# Fitting a nanobody to a Bacteroidales excisionase family protein

The surface covered by this nanobody runs from a helix with an exposed phenylalanine, across strands bearing lysine and tryptophan, to a polar loop. It belongs to an excisionase family DNA binding domain-containing protein from Bacteroidales. All structures and binding outcomes here are computed, and none has been measured.

Target sequence: MLNEEVLKIVLNDKTFGQREAATIVGGRGRLFRLVGSGAIRAEKKPANRQNGRWYCNAFDVLKHAALK

Starting nanobody: QVQLVESGGGLVQAGGSLRLSCAASGNIYDNNTMGWYRQTPGSQRELVATIGYRNFDSAGNTNYVDSVKGRFTISGDNAKNTVYLQMSSLKPEDTAVYYCNLKRFDEEHFDMYQYWGQGTQVTVSS

Predicted starting complex, target first:
């Protein structure tokens, strides 16, 4: 059994890339909606250029996982 | 290229109201989301509210952090490329620099562009 508060602390500085985050949440469209709404904290570096590297907060991503 | 300019911040007594505005220049009419974030010194930027992805006027496309639900309202005016944050029942803990944010999504290329404003100070005195 996983304690949500412990996971929040442990995963605070951990991230997933865009491909991994999209897989976990059940698709790129859902990832974009969750990032856009702020439900998943994410950065892209460089933010204003095509094909930057994404850093999606791991706790947020796992909180919205869509298990198959 | 998108530029975001915030306005409307200031000093207000607890229980008061303020309306923040964020005017965007450039092409923002596609699949995008705009929102407000806030930050105090020594802390990470915190989500306050978001609107959009398809239409600034859709009630189903707004999100708020729990601490501001019922007190803050985000809205948009597509004709002016502007989003607003109406803040009511303000508390000292709402004191922060408020940043406007825009995310523009390119679903075809699985990509996102993100833009931030310069920030506007909101100070709520007790």
């Amino acid at each position: 059994m996983l304690n949500e508060e412990v996971l929040k602390i442990v995963l605070n500085d951990k991230t997933f890339g865009q491909r991994e985050a999209a897989t976990i949440v059940g698709g790129r469209g859902r990832l974009f909606r969750l990032v856009g709404s702020g439900a998943i904290r994410a950065e892209k570096k460089p933010a204003n250029r095509q094909n930057g590297r994404w850093y999606c907060n791991a706790f947020d991503v796992l909180k919205h996982a869509a298990l198959k | 290229q998108v530029q975001l300019v915030e306005s409307g911040g200031g000093l207000v007594q607890a229980g008061g109201s303020l309306r923040l505005s964020c005017a965007a220049s450039g092409n923002i009419y596609d699949n995008n989301t705009m929102g407000w974030y806030r930050q105090t010194p020594g802390s990470q930027r915190e989500l306050v509210a978001t609107i959009g992805y398809r239409n600034f006027d859709s009630a189903g496309n707004t999100n708020y952090v729990d601490s501001v639900k019922g007190r803050f309202t985000i809205s948009g005016d597509n004709a002016k490329n502007t989003v607003y944050l109406q803040m009511s029942s303000l508390k000292p803990e709402d004191t922060a620099v408020y940043y406007c944010n825009l995310k523009r999504f390119d679903e075809e290329h699985f990509d996102m562009y993100q833009y931030w404003g310069q920030g506007t100070q909101v100070t709520v005195s007790s």

Residues are numbered sequentially along each chain, without an antibody numbering scheme.

The binder's CDR3 loop makes most of the starting contacts. Its Phe105, Glu107 and Phe110 gather around the target's Phe32, while its Asp111 and Met112 meet the target's Lys44. Each design mutates the running best, initially this starting nanobody.

## 1. F105N, F110N, Y113N

As long as F105N, F110N and Y113N are included, the binder is predicted to underperform the running best. Both phenylalanines originally pack against the target's Phe32, while binder Tyr113 only grazes the polar loop. The variant has no reliable pose, perhaps because small polar amides cover Phe32 poorly.

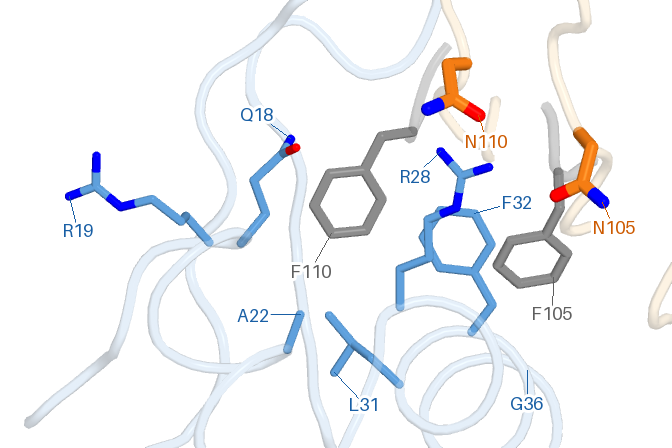
F110N and F105N overlaid on the earlier pose near target Arg28 and Phe32, with old side chains gray, new ones orange and target residues blue. The close-ups each come from a single predicted structure, whose polar contacts are dashed; the text goes by what most predictions agree on, which may be fewer bonds.

## 2. F105T, D106P, Y115K

Engineered into the running best, F105T, D106P and Y115K loosen predicted binding. Threonine replaces the ring lying against the target's Phe32 and Gly36, and proline restricts the backbone next door. Either could explain why no clear pose emerges, as could the change at binder Tyr115, which has no steady contact.

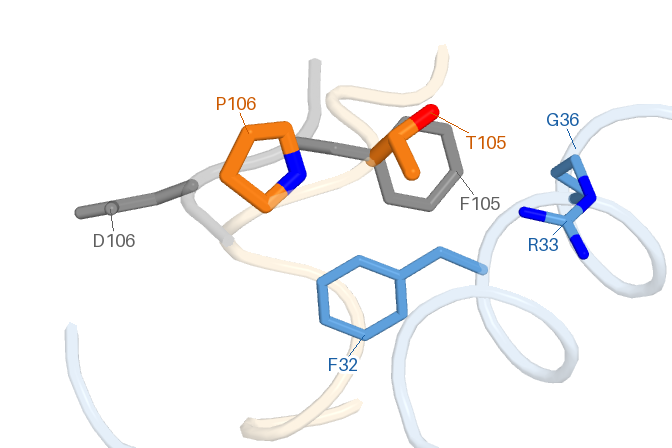
F105T and D106P overlaid on the earlier pose, with target Phe32, Arg33 and Gly36.

## 3. T50L, D106N, Y113L

What is modeled here is T50L with D106N and Y113L, and the combination appears to impair binding. The binder's Thr50, in CDR2, has no steady hold on the target, and its Asp106 and Tyr113 only brush it. Such faint contacts don't explain why the placement becomes uncertain.

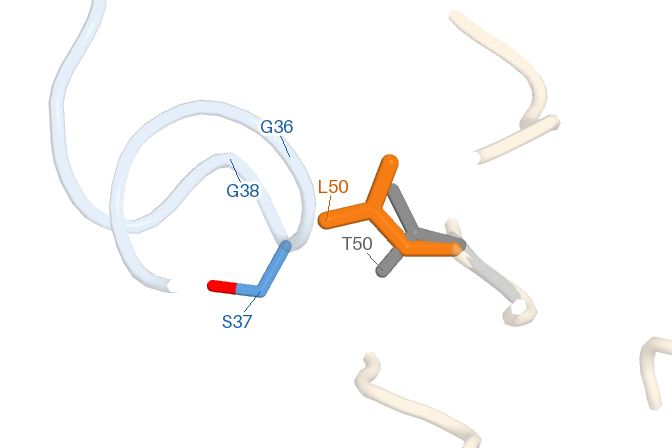
T50L overlaid on the earlier pose, beside target Gly36, Ser37 and Gly38.

## 4. Y115A

In this model, Y115A appears to leave the binder worse at binding the target. The binder's Tyr115 makes no consistent target contact, yet trimming it leaves the pose unresolved. Its ring may help support CDR3 from within the nanobody.

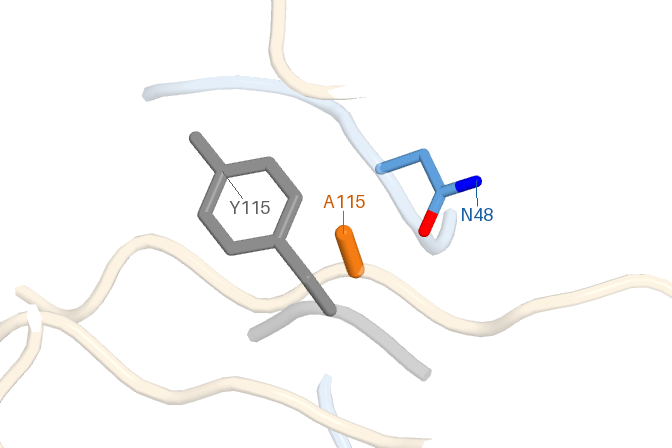
Y115A with target Asn48.

## 5. D106N

With D106N alone, the binder is expected to underperform the running best. Its Asp106 only skims the target's Phe32, and asparagine keeps the shape while removing the charge. The contacts offer no clear reason for the uncertain pose that follows.

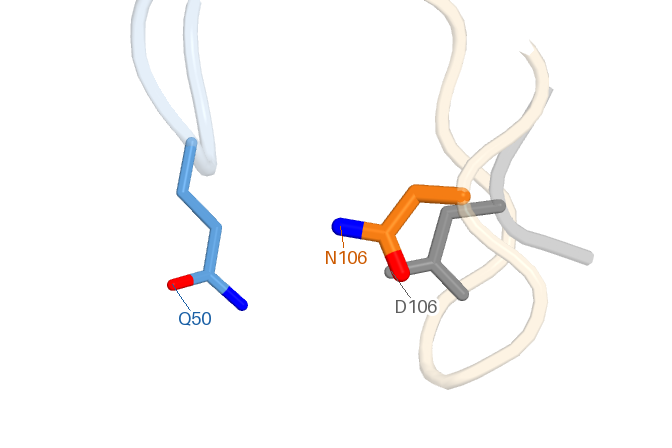
D106N overlaid on the earlier pose, with target Gln50.

## 6. K103H

Built into the running best, the K103H mutation is predicted to loosen binding. The binder's Lys103 sits near the start of CDR3 without a steady target partner. Histidine is shorter and mostly neutral, and the complex no longer settles convincingly, though no lost contact accounts for this.

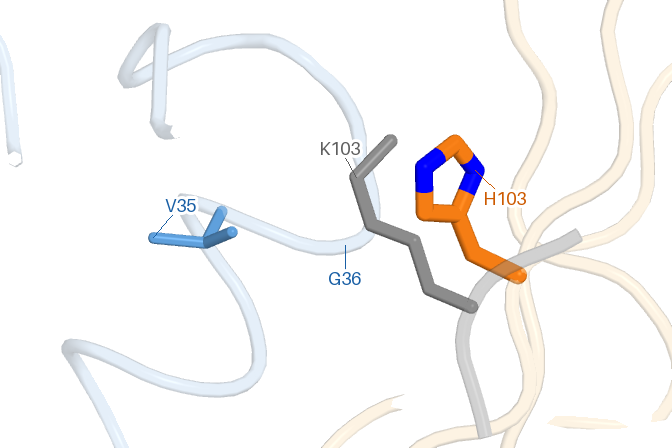
K103H with target Val35 and Gly36.

## 7. K103I

The mutation modeled in this case is K103I, and it appears to impair binding. A branched hydrophobic side chain gives no dependable pose either. With two different replacements falling short, lysine's length or positive charge may matter here.

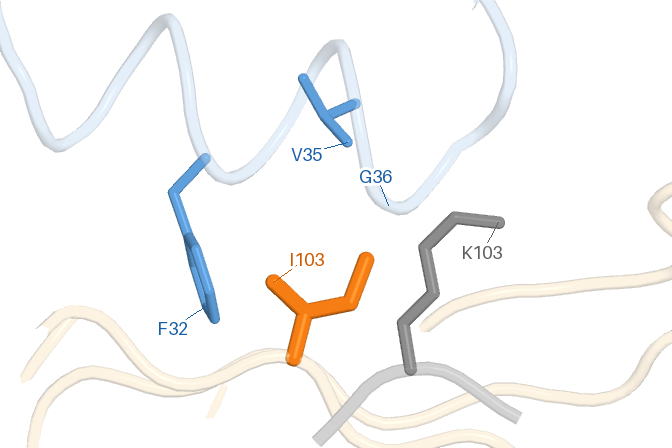
K103I with target Phe32, Val35 and Gly36.

## 8. T50G, F105W, F110D

In this model, T50G, F105W and F110D appear to leave the binder no better or worse at binding. Its Trp105 keeps contact with the target's Phe32 but lets go of Gly36, and its Gly50 just reaches target Ser37. Binder Asp110 trades packing for a salt bridge to target Arg28 and hydrogen-bonds through its backbone to target Gln18.

The pose also shifts. Binder Asn63 meets target Ala39, and binder Met112 and Gln114 make new contacts with target Trp54, but the salt bridge from binder Asp111 to target Lys44 breaks. Gains and losses seem to cancel, and the starting nanobody remains the running best.

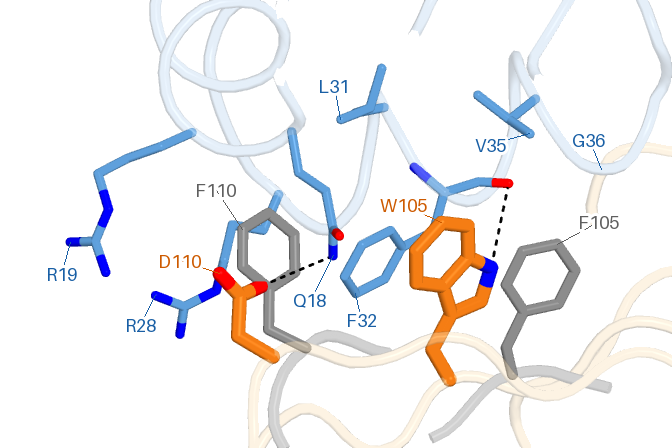
F110D and F105W with target Gln18, Arg28, Phe32 and Gly36.

## 9. F105Y, E107W, Y113L

As long as F105Y, E107W and Y113L are present, the binder is predicted to trail the running best. The first two enlarge side chains already resting on the target's Phe32, and the third alters a glancing loop contact. Crowding is one possible reason that no trustworthy pose appears.

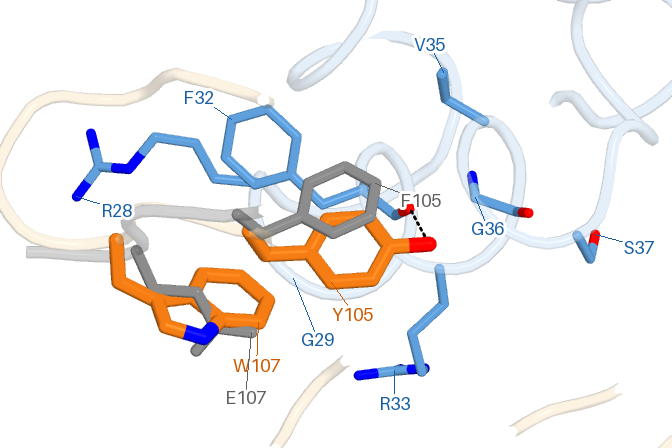
F105Y and E107W with target Arg28, Phe32 and Gly36.

## 10. T33P, E107Y, D111A

Engineered into the running best, T33P, E107Y and D111A weaken computed binding. Each alters an existing contact: CDR1's Thr33 on target Gly36, Glu107 on target Phe32, and Asp111's salt bridge to target Lys44. The docking becomes uncertain, and the effects cannot be separated.

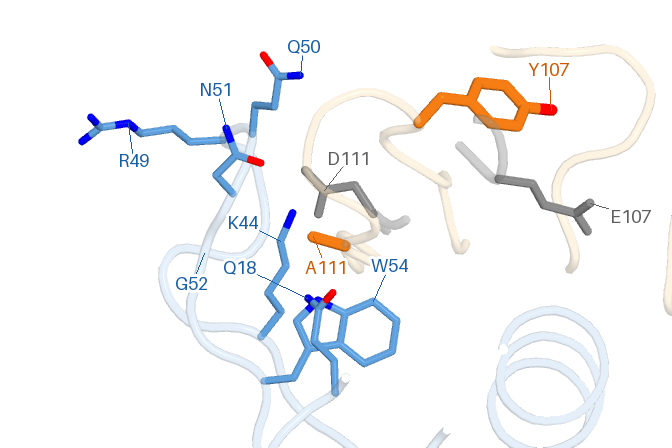
E107Y and D111A overlaid on the earlier pose, with target Gln18, Lys44 and Trp54.

## 11. G52D, D111E, Q114D

This design models G52D, D111E and Q114D, which together appear to impair binding. Glutamate keeps the charge that pairs with the target's Lys44 but lengthens its reach. New acids also replace the binder's Gly52, which has no steady contact, and its Gln114, which lies on target Ala47. No firm pose results, so extra negative charge is not enough.

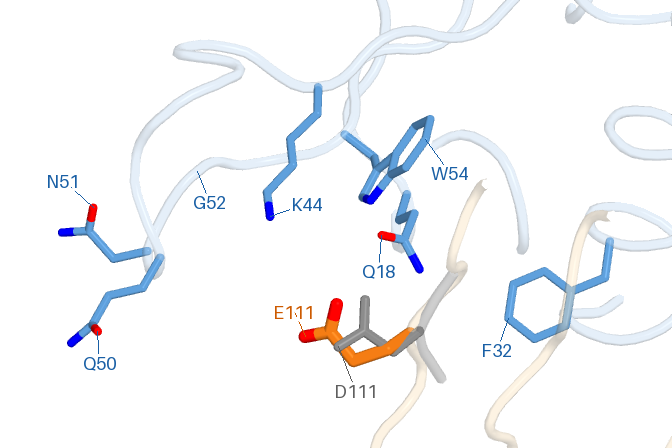
D111E with target Lys44, Asn51 and Trp54.

## 12. F110Y, D111F, Y113L

In this model, F110Y, D111F and Y113L appear to leave the binder worse at binding. Tyrosine preserves a ring where the binder meets the target's Arg28 and Phe32, but phenylalanine cannot supply the salt bridge to target Lys44. That may contribute to the poorly defined pose, though no mutation is isolated.

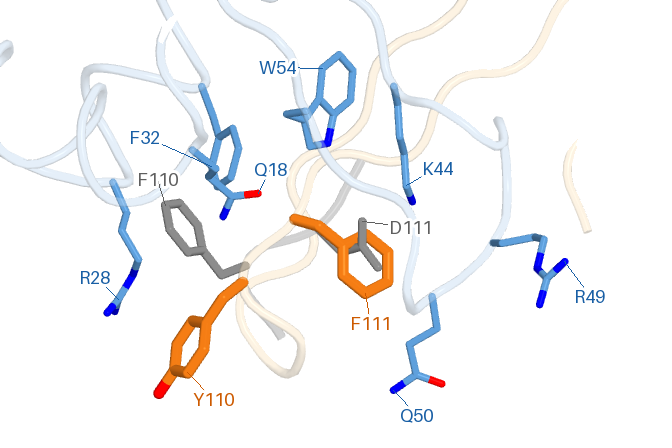
F110Y and D111F with target Arg28, Phe32 and Lys44.

## 13. M112R

With M112R included, the binder is expected to underperform the running best. Its Met112 packs against the target's Lys44 and Trp54 and makes a backbone hydrogen bond to that lysine. Arginine yields no credible pose, plausibly because it replaces hydrophobic packing with a positive charge beside another.

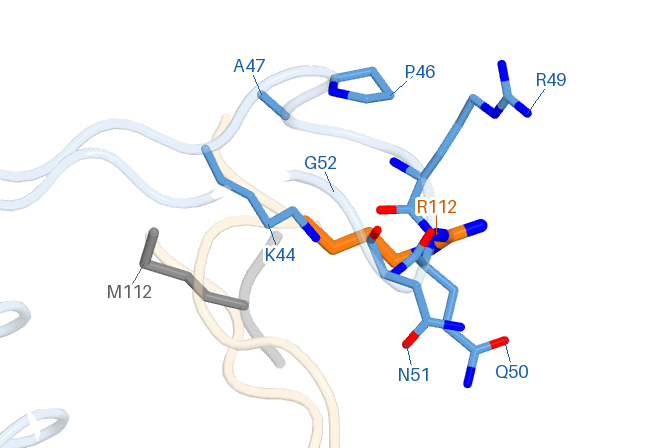
M112R overlaid on the earlier pose, with target Lys44, Ala47 and Gln50.

## 14. F105Y

Introduced alone into the running best, the F105Y mutation loosens predicted binding. It adds just a hydroxyl to the ring packed on the target's Phe32 and Gly36, yet the pose becomes doubtful. Since the larger tryptophan is accommodated in design 8, albeit with other mutations, the hydroxyl's polarity or position may matter more than bulk.

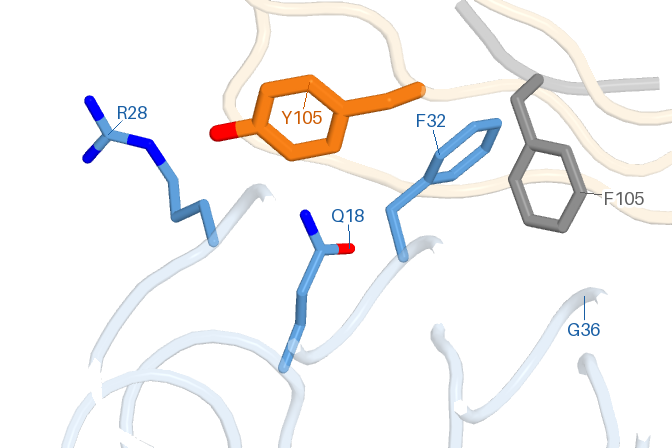
F105Y with target Gln18, Arg28, Phe32 and Gly36.

## 15. N55D, E107I, F110Y

What is modeled in this case is N55D with E107I and F110Y, and the set appears to enhance binding greatly. Binder Ile107 packs on the target's Phe32 as glutamate did, but a hydrocarbon side chain probably suits that ring better. Binder Tyr110 stays on target Arg28, leaves Phe32 and gains a hydrogen bond from its own backbone to target Gln18.

In the binder's framework, Tyr37 now packs on target Glu43, while CDR2 position 55 still has no steady contact. No single mutation can take the credit, and F110Y also appears in the weaker design 12. All three carry forward in the new running best.

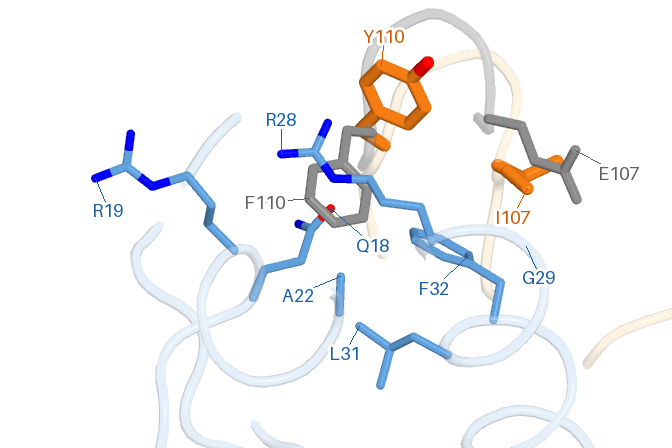
F110Y and E107I with target Gln18, Arg28 and Phe32.

## 16. Q114N

In this model, Q114N appears to leave the binder better at binding the target. Asparagine retains the packing on the target's Ala47 and adds a hydrogen bond to that residue's backbone. Being one carbon shorter probably positions the amide more suitably. This design becomes the running best.

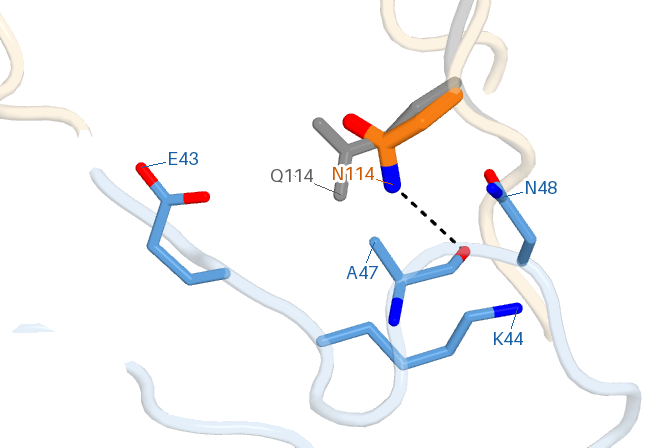
Q114N with target Glu43, Lys44, Ala47 and Asn48.

## 17. G52Y, F105L, Y110L

As long as G52Y, F105L and Y110L are included, the binder is predicted to fall far behind the running best. Its Phe105 by now touches the target's Phe32, Val35, Gly36 and Trp54, and its Tyr110 lies on target Arg28. Leucines may cover these surfaces less well, while tyrosine adds bulk where binder Gly52 skims target Gly36 to Gly38. No stable placement emerges.

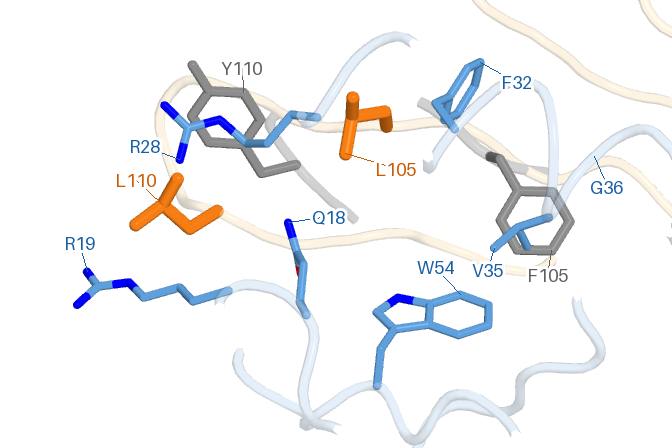
Y110L and F105L with target Arg28, Phe32, Val35 and Trp54.

## 18. D111L

Engineered into the running best, the D111L mutation sharply loosens predicted binding. The binder's Asp111 forms a salt bridge with target Lys44 and a hydrogen bond to the backbone of target Asn51. Leucine is similar in size but can make neither, which likely explains the loss of a well-defined pose.

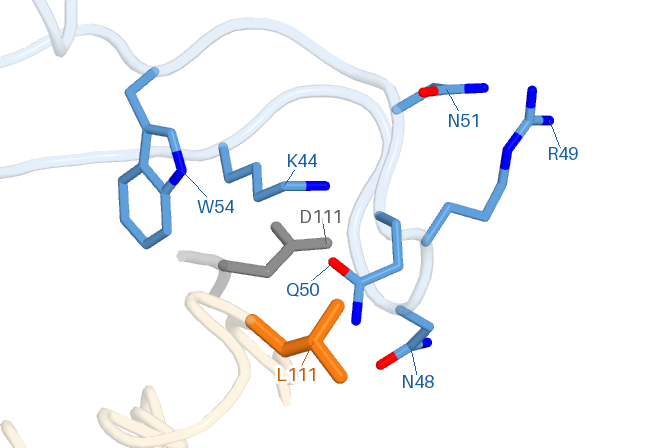
D111L with target Lys44, Asn51 and Trp54.

## 19. I107A, Y110D, N114K

Modeled here are I107A, Y110D and N114K, which appear to impair binding severely. Alanine shrinks the side chain on target Phe32, aspartate removes the ring on target Arg28, and lysine replaces the amide bonded to target Ala47. The pose is left undetermined. Aspartate at 110 is tolerated in design 8, so the other mutations or the changed background may be responsible.

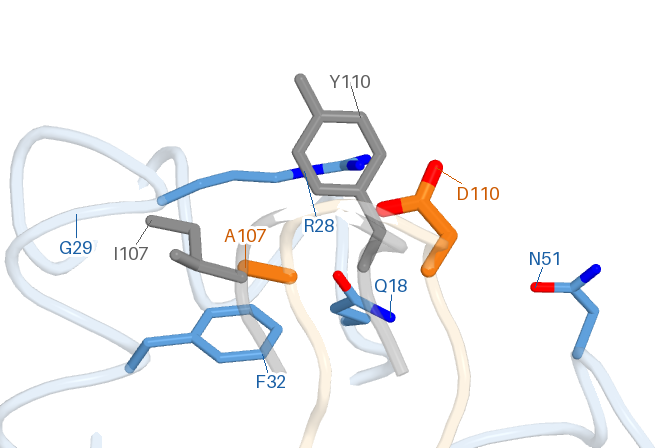
Y110D and I107A overlaid on the earlier pose, with target Gln18, Arg28 and Phe32.

## What this target wants from a binder

The best overall is design 16, carrying N55D, E107I, F110Y and Q114N. It has a confidently modeled interface and is predicted to bind far better than the starting nanobody.

Final nanobody: QVQLVESGGGLVQAGGSLRLSCAASGNIYDNNTMGWYRQTPGSQRELVATIGYRDFDSAGNTNYVDSVKGRFTISGDNAKNTVYLQMSSLKPEDTAVYYCNLKRFDIEHYDMYNYWGQGTQVTVSS

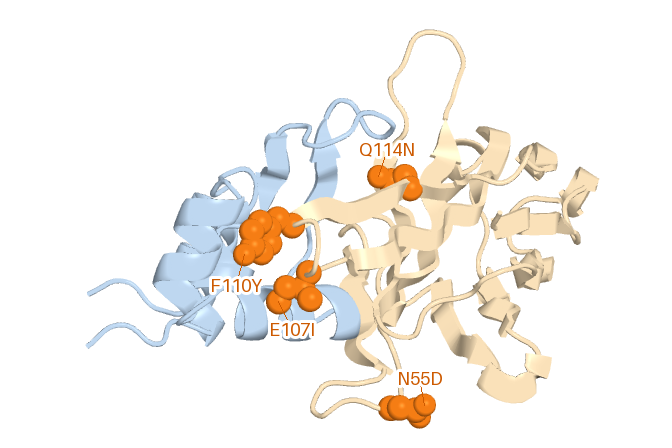
The final complex, with the target pale blue, the binder pale orange and side chains that differ from the start as orange spheres.

Along the helix, the predictions favor hydrophobic cover for the target's Phe32, supplied by binder Phe105 and Ile107. Binder Tyr110 rests on target Arg28, although the evidence for positions 107 and 110 comes only from combined mutations.

At the strands and loop, they favor a short acid at binder position 111 for target Lys44 and Asn51, methionine at 112 against target Lys44 and Trp54, and a short amide at 114 for the backbone of target Ala47. Binder Lys103 is worth keeping too, and in the final model it forms a salt bridge with target Glu43. Outside CDR3, binder Asn31, Thr33, Tyr37, Tyr53, Asn61 and Asn63 extend the interface.

The predictions argue against tyrosine at binder position 105, a hydrophobic residue at 111 and arginine at 112. They also counsel care with binder Asp106 and Tyr115, where a single mutation weakens modeled binding even though the original residue has little or no contact with the target.